The target is a protein from Pseudomonadota that contains a phage tail assembly chaperone-like domain, and the sequence used here may represent only one domain of it. Its binding site combines a strand and the loop that follows it with nearby surface, including one face of a helix. The binder is an 82-residue minibinder built of helices and loops. All structures here are predictions, and every effect on binding is assessed from those models rather than measured.

Target sequence: MQIAKIKDNKVEAIGEHRALFPNTSFPASGPPADWMTQNSVLPVTVFRPYNGLTEKSTSVDPYIEDGAVYLHKIEALDDSQKAAAQTAKDNATAEKAREERNRRLTETDWMANSDVTMTDAWKTYRQALRDITKHSNWPNLKVPDIGGAGDNDWPVKPS

Starting binder sequence: MKPWEIEAVLDKLSREDLEAIKAEFAKEPGGDNPENFIPDDLTPASFDALTDFLAKHGITDIPDANYLLAIHRYVDELLAQQ

Predicted starting complex, target first:
């Protein structure tokens, strides 16, 4: 377990608990909470969730907050940064949608590369896939839930 | 669960368990890579599926999908360290 030794309300040292206290026996579950209090020790965490559309995470010198030592600071984005984050999200969504379109087209490529005559229904399906970027919801195309429920913006395969 | 509690659970997981978690994320669109995993695009059903799977590994009471993104990133970091 990564821990910090605290002295005068400041981080004095950081390390694995057995490395910082080599002469102490610890339970398999790690340092007990009351031992940590008695020895002026706090947990260290790199895990700090944030919303990437409204916030950013920056590596900083270790600091104490809410009974732990953090290595990252979460800050609000300004309006320009929020607009940039939204653009980056839209670009990532479009990339994923192009990959899915290409995967669906590839599933039918054997029909175009063989002696099999492609039906008009399959030609229409493939054309709808090629034109998917013209869909009114592009790039935020609706996909059914795992059980097949909900709206579907993708072309449906012919029977 | 608190951030350091989630981290402590993940740090104790085997490589096999970490790979299973990564594979569960990969079932979602863009879930093969944390940089392509979009928390705001996650449906309620997908959120429940991921949180139910993580509960099998001792990670419970996940507040929102930003925690799922943070878990996905941390699992990738742990796997890269061997």
């Amino acid at each position: 377990m990564q821990i910090a030794k605290i002295k005068d309300n400041k981080v004095e040292a950081i390390g694995e608990h057995r490395a910082l206290f080599p002469n102490t026996s610890f339970p398999a579950s790690g340092p007990p909470a009351d031992w940590m209090t008695q020895n002026s020790v706090l947990p260290v965490t790199v895990f700090r969730p944030y919303n990437g559309l409204t916030e950013k995470s920056t590596s900083v010198d270790p600091y104490i907050e809410d009974g732990a030592v953090y290595l990252h600071k979460i800050e609000a984005l300004d309006d320009s940064q929020k607009a940039a984050a939204q653009t980056a999200k839209d670009n990532a969504t479009a990339e994923k949608a192009r990959e899915e379109r290409n995967r669906r087209l590839t599933e039918t490529d054997w029909m175009a590369n063989s002696d099999v005559t492609m039906t008009d229904a399959w030609k229409t399906y493939r054309q709808a896939l090629r034109d998917i970027t013209k869909h009114s919801n592009w790039p935020n195309l609706k996909v059914p839930d795992i059980g097949g429920a909900g709206d579907n913006d993708w072309p449906v395969k012919p029977s | 669960m608190k951030p350091w509690e989630i981290e402590a659970v993940l740090d104790k997981l085997s490589r096999e368990d970490l790979e299973a978690i990564k594979a569960e994320f990969a079932k979602e669109p863009g879930g093969d890579n944390p940089e392509n995993f979009i928390p705001d695009d996650l449906t309620p059903a997908s959120f429940d599926a991921l949180t139910d799977f993580l509960a099998k590994h001792g990670i419970t009471d996940i507040p929102d999908a930003n925690y799922l993104l943070a878990i996905h990133r941390y699992v990738d970091e742990l796997l890269a360290q061997q």

In the starting model, the binder's first and fourth helices lie against the target segment from Pro43 to Asn51, while a binder loop reaches Lys89 and Lys96 on the target helix. Each candidate makes one replacement in the parent sequence, meaning the best design up to that point, and is compared with it.

## Candidate 1: P3V

The P3V replacement underperforms the parent sequence in silico. Pro3, at the start of the binder's first helix, rests against the target's Phe47 and Pro49. Valine keeps these partners and also reaches the target's Tyr70. Elsewhere, binder residues Asn36, Ile38 and Asp40 gain contacts, while the binder's Trp4 loses its packing on the target's Thr45.

The contacts do not readily explain the decline. Proline may simply suit the first turn of a helix better than a branched valine does. The parent sequence keeps Pro3.

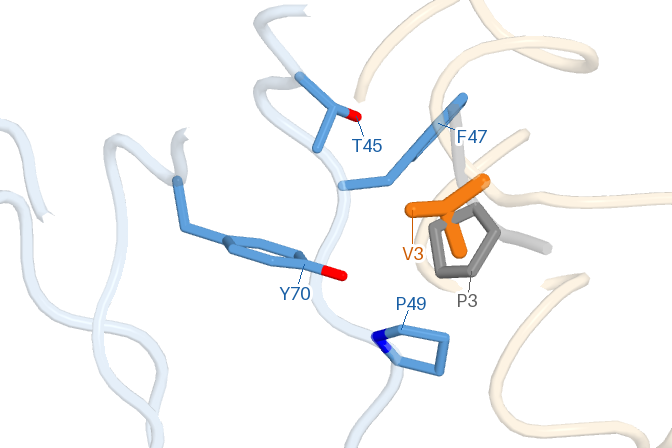
P3V, with the old side chain in gray, the new one in orange and the target's Thr45, Phe47, Pro49 and Tyr70 in blue. Only one of the repeated predictions is pictured each time, with dashes for its possible hydrogen bonds; the text follows the consensus of the predictions, so the two can differ.

## Candidate 2: Y67A

With Y67A, the design underperforms in silico by a wide margin. Tyr67, in the binder's fourth helix, packs against the target's Pro49, a familiar pairing in which an aromatic face meets the proline ring. Alanine cuts the side chain back to a methyl group, and the complex can no longer be modelled with confidence. The ring probably provides packing on which the arrangement depends, and Tyr67 stays.

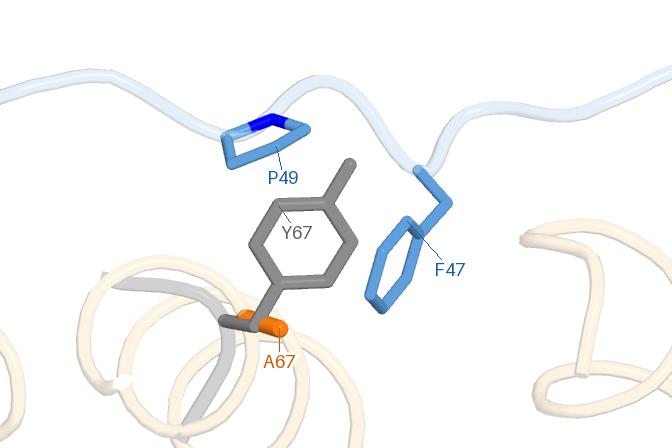
Y67A beside the target's Phe47 and Pro49.

## Candidate 3: A70G

The A70G candidate severely underperforms in silico. Ala70 sits one turn further along the fourth helix, touching the target's Phe47 and Pro49. With glycine there, no reliable binding arrangement emerges. Losing the methyl group could leave a gap in a close fit, and glycine also tends to destabilize helices, so either effect may contribute. Ala70 is retained.

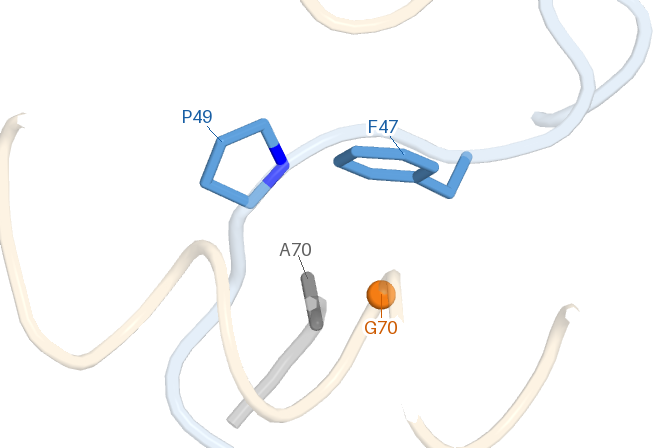
A70G with the target's Phe47 and Pro49.

## Candidate 4: K12N

K12N performs on a par with the parent sequence in silico. Lys12, in the binder's first helix, only grazes the target's Ser29, and the shorter, neutral asparagine has no consistent partner on the target. So marginal a contact apparently contributes little in this arrangement. The replacement is not carried forward.

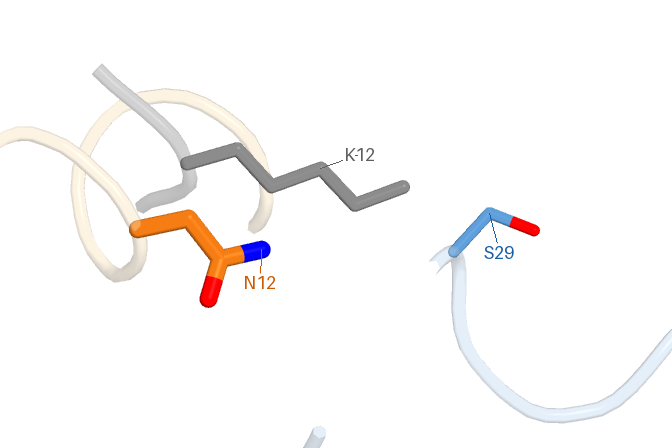
K12N near the target's Ser29.

## Candidate 5: R73F

In silico, R73F underperforms the parent sequence. Arg73, in the binder's fourth helix, forms a hydrogen bond with the target's Tyr50. Phenylalanine cannot supply that bond and merely brushes the tyrosine, so little aromatic packing is gained in exchange. The binder's Glu7 also loses its hydrogen bond to the backbone of the target's Phe47. A rigid, nonpolar ring seems a poor fit here, although the cost could arise at either location. Arg73 remains.

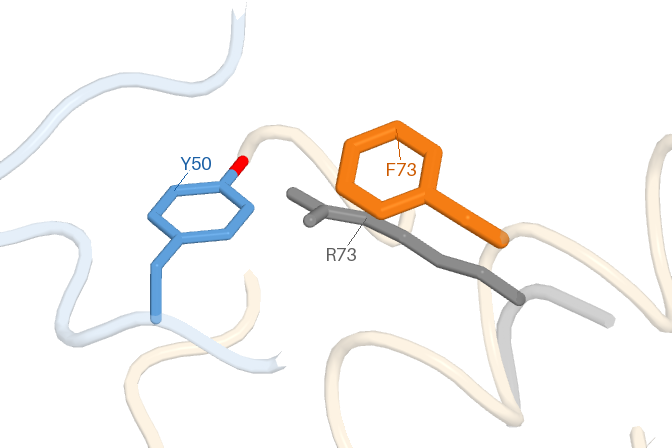
R73F next to the target's Tyr50.

## Candidate 6: E7M

The candidate carrying E7M underperforms in silico. Glu7, in the binder's first helix, packs against the target's Thr45 and Phe47, and hydrogen-bonds to Thr45 and to the backbone of Val46 and Phe47. Methionine still packs on Phe47 and reaches the target's Gln2, but makes none of these bonds.

Backbone groups covered by a binder lose access to water and generally need a substitute polar partner. Methionine's failure to provide one is a plausible reason for the decline. The parent sequence is unchanged.

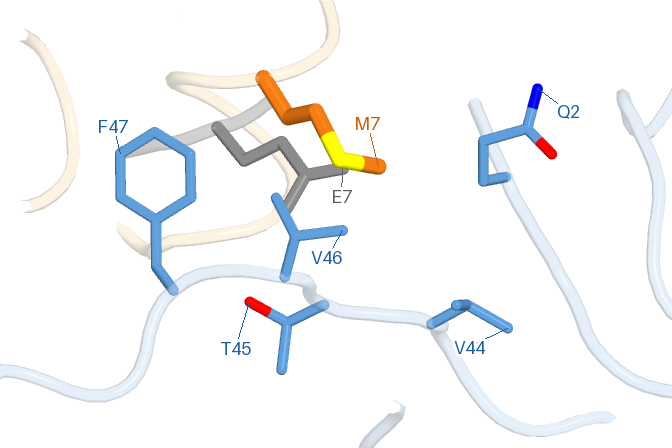
E7M among the target's Gln2, Val44, Thr45, Val46 and Phe47.

## Candidate 7: E7Y

E7Y outperforms the parent sequence in silico. Tyrosine packs along the target's Thr45, Val46 and Phe47. It gives up glutamate's hydrogen bonds to Thr45 and Val46 but preserves a bond to the Phe47 backbone. Compared with methionine, it offers a broad packing surface together with a polar tip, which may be why it suits this stretch.

The binder also shifts on the target. Its Pro3 moves from Phe47 to Thr45, its Trp4 leaves Thr45, and its Ile6 leaves Phe47. New hydrogen bonds join the binder's Lys12 to the backbone of the target's Ala28, and the backbone of the binder's Ala26 to the target's Lys96. Some of the gain may come from this repositioning. E7Y enters the parent sequence.

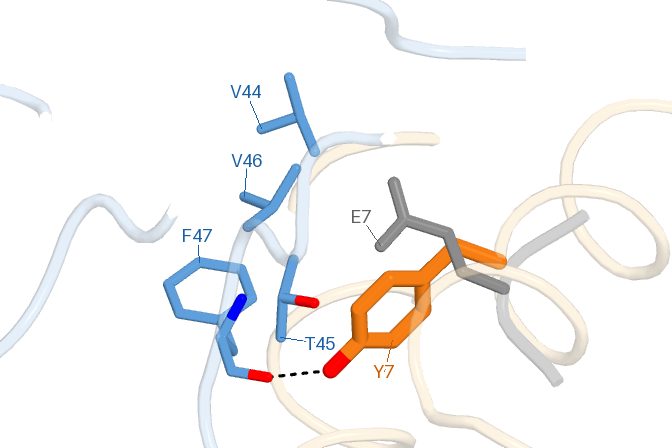
E7Y alongside the target's Val44, Thr45, Val46 and Phe47.

## Candidate 8: E28Q

With E28Q, the candidate underperforms heavily in silico. Glu28 lies in a binder loop and makes only glancing contact with the target's Lys96. Glutamine has nearly the same shape without the negative charge, yet the prediction no longer settles on a dependable complex. Attraction to the lysine might matter at a distance, but so faint a contact does not explain so large a loss. Glu28 is kept.

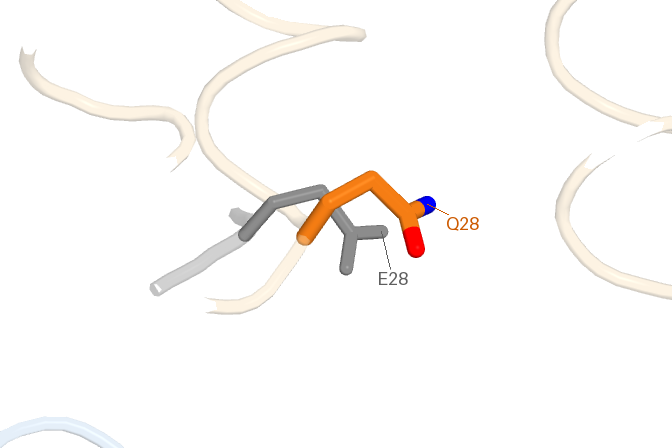
E28Q, with no target residue close enough to be drawn.

## Candidate 9: E77M

The E77M replacement outperforms the parent sequence in silico. In the parent, Glu77 of the binder's fourth helix packs against the target's Phe47, and methionine keeps the same partner. The likely difference is in the quality of that contact. A carboxylate is costly to shield from water beside a hydrophobic ring, whereas methionine's flexible, sulfur-containing chain fits well against aromatic surfaces. The parent sequence now carries both E7Y and E77M.

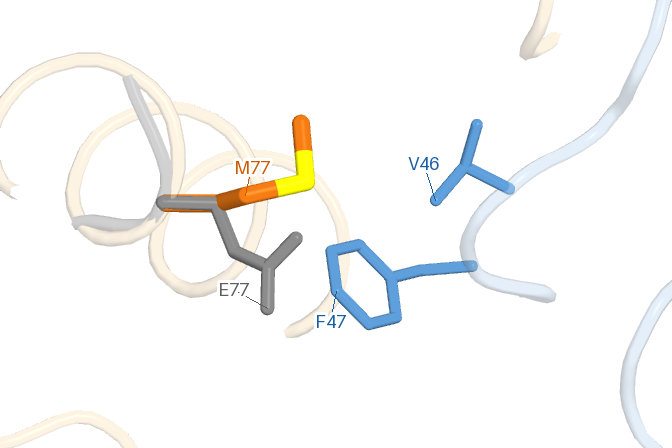
E77M beside the target's Val46 and Phe47.

## Candidate 10: A26V

A26V roughly matches the parent sequence in silico. Ala26, in the binder's second helix, hydrogen-bonds to the target's Lys96 through its backbone, and valine does the same. Because the side chain takes no part in this bond, enlarging it modestly appears to make little difference. Ala26 stays in place.

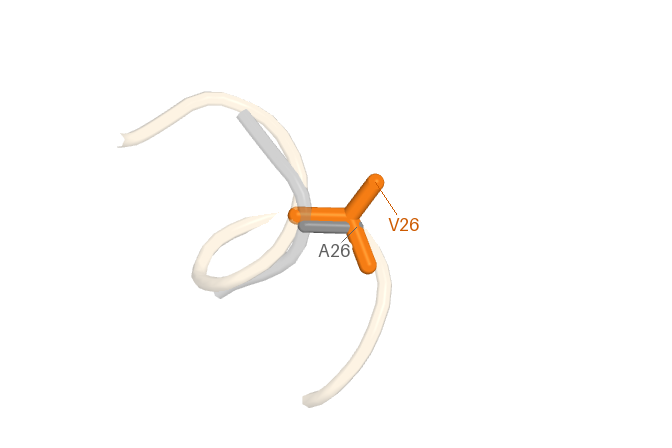
A26V, with no target residue near enough to appear.

## Candidate 11: N66W

Introducing N66W gives a design that underperforms in silico. Asn66, in the binder's fourth helix, packs against the target's Pro49, Tyr50 and Asn51. Tryptophan keeps the latter two and reaches Gly52, but leaves Pro49.

Other contacts disappear as well: the binder's Asp11 loses its hydrogen bond to the backbone of the target's Met1, and the binder's Pro29 and Asp40 separate from the target's Ala92 and Asn51, respectively. The bulky indole may prevent the binder from seating as closely against the loop. Asn66 is retained.

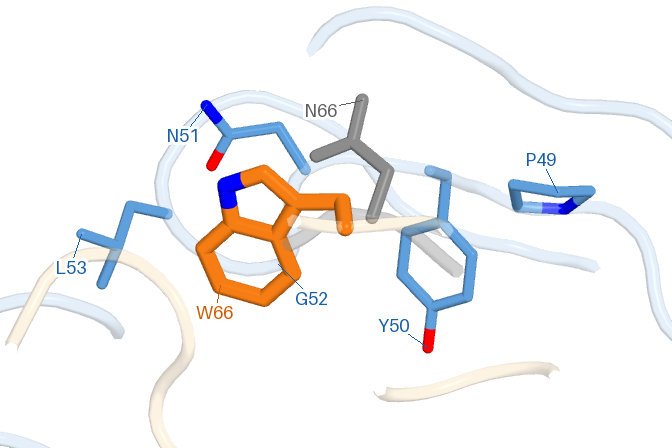
N66W with the target's Pro49, Tyr50, Asn51, Gly52 and Leu53.

## Candidate 12: A70K

A70K underperforms the parent sequence drastically in silico. The binder's Ala70 now packs on the target's Phe47, and with lysine in its place no trustworthy complex is predicted. A long, charged side chain probably cannot be accommodated where the helix approaches the ring so closely. Taken with the glycine result, this suggests a space that suits a methyl group. The parent sequence keeps alanine.

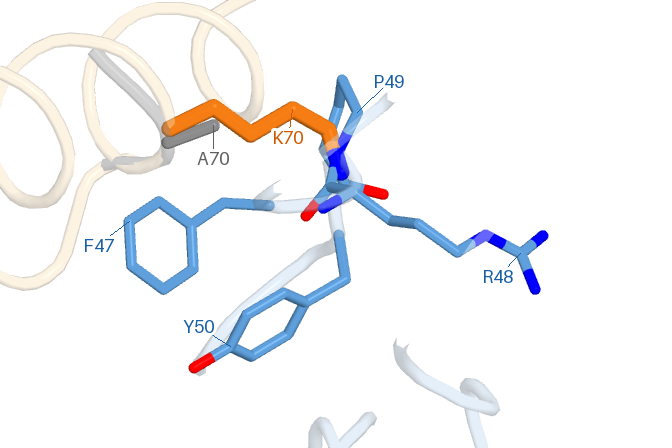
A70K, with the variant laid onto the earlier design's pose, near the target's Phe47, Arg48, Pro49 and Tyr50.

## Candidate 13: P29L

In silico, P29L is about level with the parent sequence. Pro29, in a binder loop, packs against Ala92, Thr93 and Lys96 of the target helix, whereas leucine only skims Lys96. The binder also loses the hydrogen bonds from its Asp11 and Ala26, along with Asp40's packing on the target's Asn51.

The contacts would suggest a decline and do not account for the even result. These outlying interactions may be individually dispensable. P29L is not adopted.

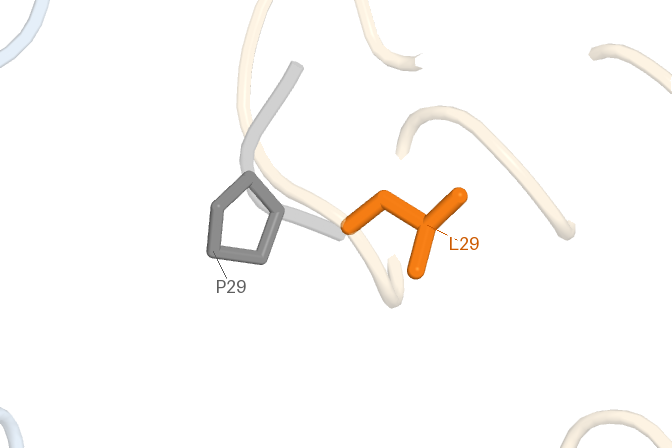
P29L, with the old binder laid onto the new pose and no target residue close enough to be drawn.

## Candidate 14: Y67F

The Y67F candidate performs much like the parent sequence in silico. Phenylalanine packs on the target's Pro49 just as tyrosine does, suggesting that the ring matters more than the hydroxyl group.

Several small changes accompany it without a clear net effect. The binder's Asp64 gains packing on Pro49, and its Asp32 approaches the like-charged Glu95 of the target. Meanwhile, the binder's Pro3 and Tyr7 lose packing on Pro49 and Phe47, respectively, and its Asp11 loses the bond to Met1. Tyr67 remains in the parent sequence.

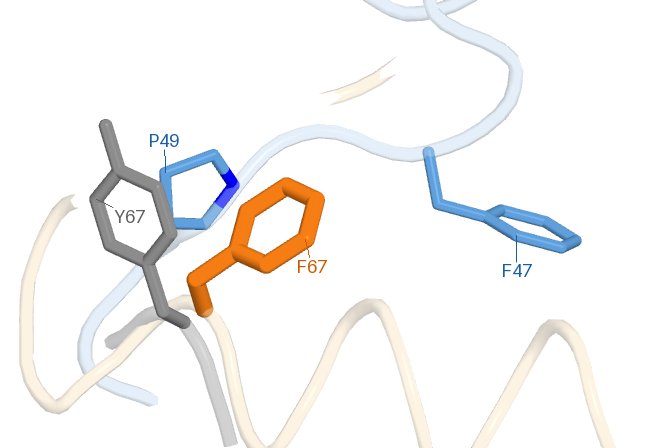
Y67F against the target's Phe47 and Pro49.

## Candidate 15: Y67W

Y67W underperforms in silico. Tryptophan, like tyrosine, packs on the target's Pro49, and the binder's Arg73 gains a hydrogen bond to the target's Ser57. However, the binder's Pro3 leaves Pro49, and its Asp11 and Lys12 lose their bonds to the backbone of the target's Met1 and Ser29.

Some of these losses also occur with phenylalanine, so they are an incomplete explanation. The series suggests a size preference, with alanine too small, a single ring suitable and the fused indole too large. Tyr67 is kept.

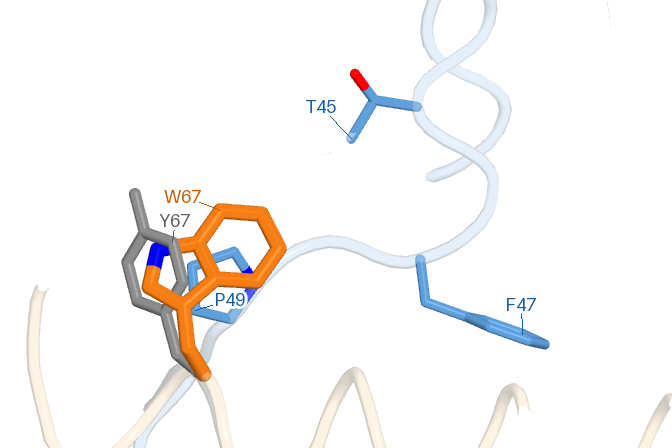
Y67W with the target's Thr45, Phe47 and Pro49.

## Candidate 16: R73N

With R73N, performance in silico is essentially unchanged. In the current parent sequence, the binder's Arg73 packs on the target's Phe47, and asparagine preserves that contact. Neither arginine's length nor its charge seems necessary here. The position may prefer a polar residue to phenylalanine, though that replacement was tested in a different parent. Arg73 stays.

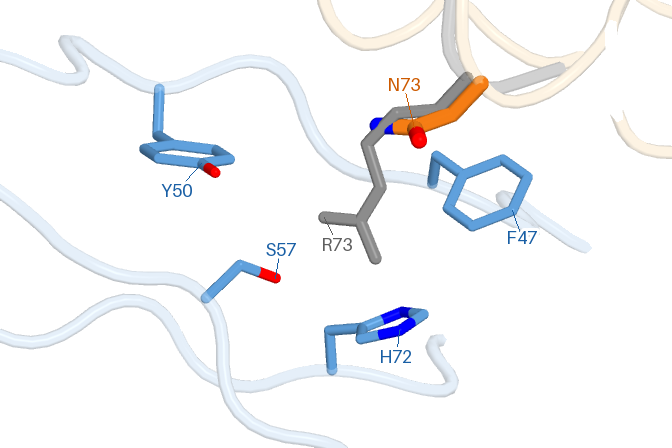
R73N among the target's Phe47, Tyr50, Ser57 and His72.

## The resulting design

The best design overall is candidate 9, which combines E7Y and E77M. It outperforms the starting binder in silico by a large margin, and its interface is predicted with confidence.

Final binder sequence: MKPWEIYAVLDKLSREDLEAIKAEFAKEPGGDNPENFIPDDLTPASFDALTDFLAKHGITDIPDANYLLAIHRYVDMLLAQQ

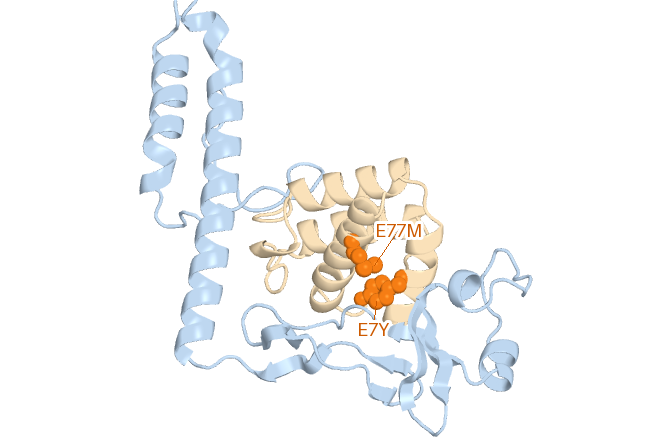
The whole final complex, with the target in pale blue, the binder in pale orange and the side chains that differ from the start as orange spheres.

## What the target asks of a binder

The predictions favor an interface centered on the target's Phe47 and Pro49. Binder residues Tyr7, Ala70, Arg73, Tyr74 and Met77 gather around Phe47, while Pro3, Asn66 and Tyr67 meet Pro49. Position 7 does best with a side chain that both packs and hydrogen-bonds to the target backbone, and position 77 with methionine rather than glutamate. Position 67 calls for a single aromatic ring, and position 70 for a small alanine.

Around this core, the models favor keeping proline at binder position 3, a compact residue at 66 and a polar one at 73. They also favor glutamate at 28, for reasons that remain unclear. Positions 12, 26 and 29 tolerate the replacements tried, without benefit.

The changes most damaging to predicted binding are cutting position 67 back to alanine, putting glycine or lysine at 70, and replacing Glu28 with glutamine. The predictions also argue against tryptophan at 66 or 67, and against nonpolar replacements that sacrifice hydrogen bonds, as methionine does at 7 and phenylalanine at 73.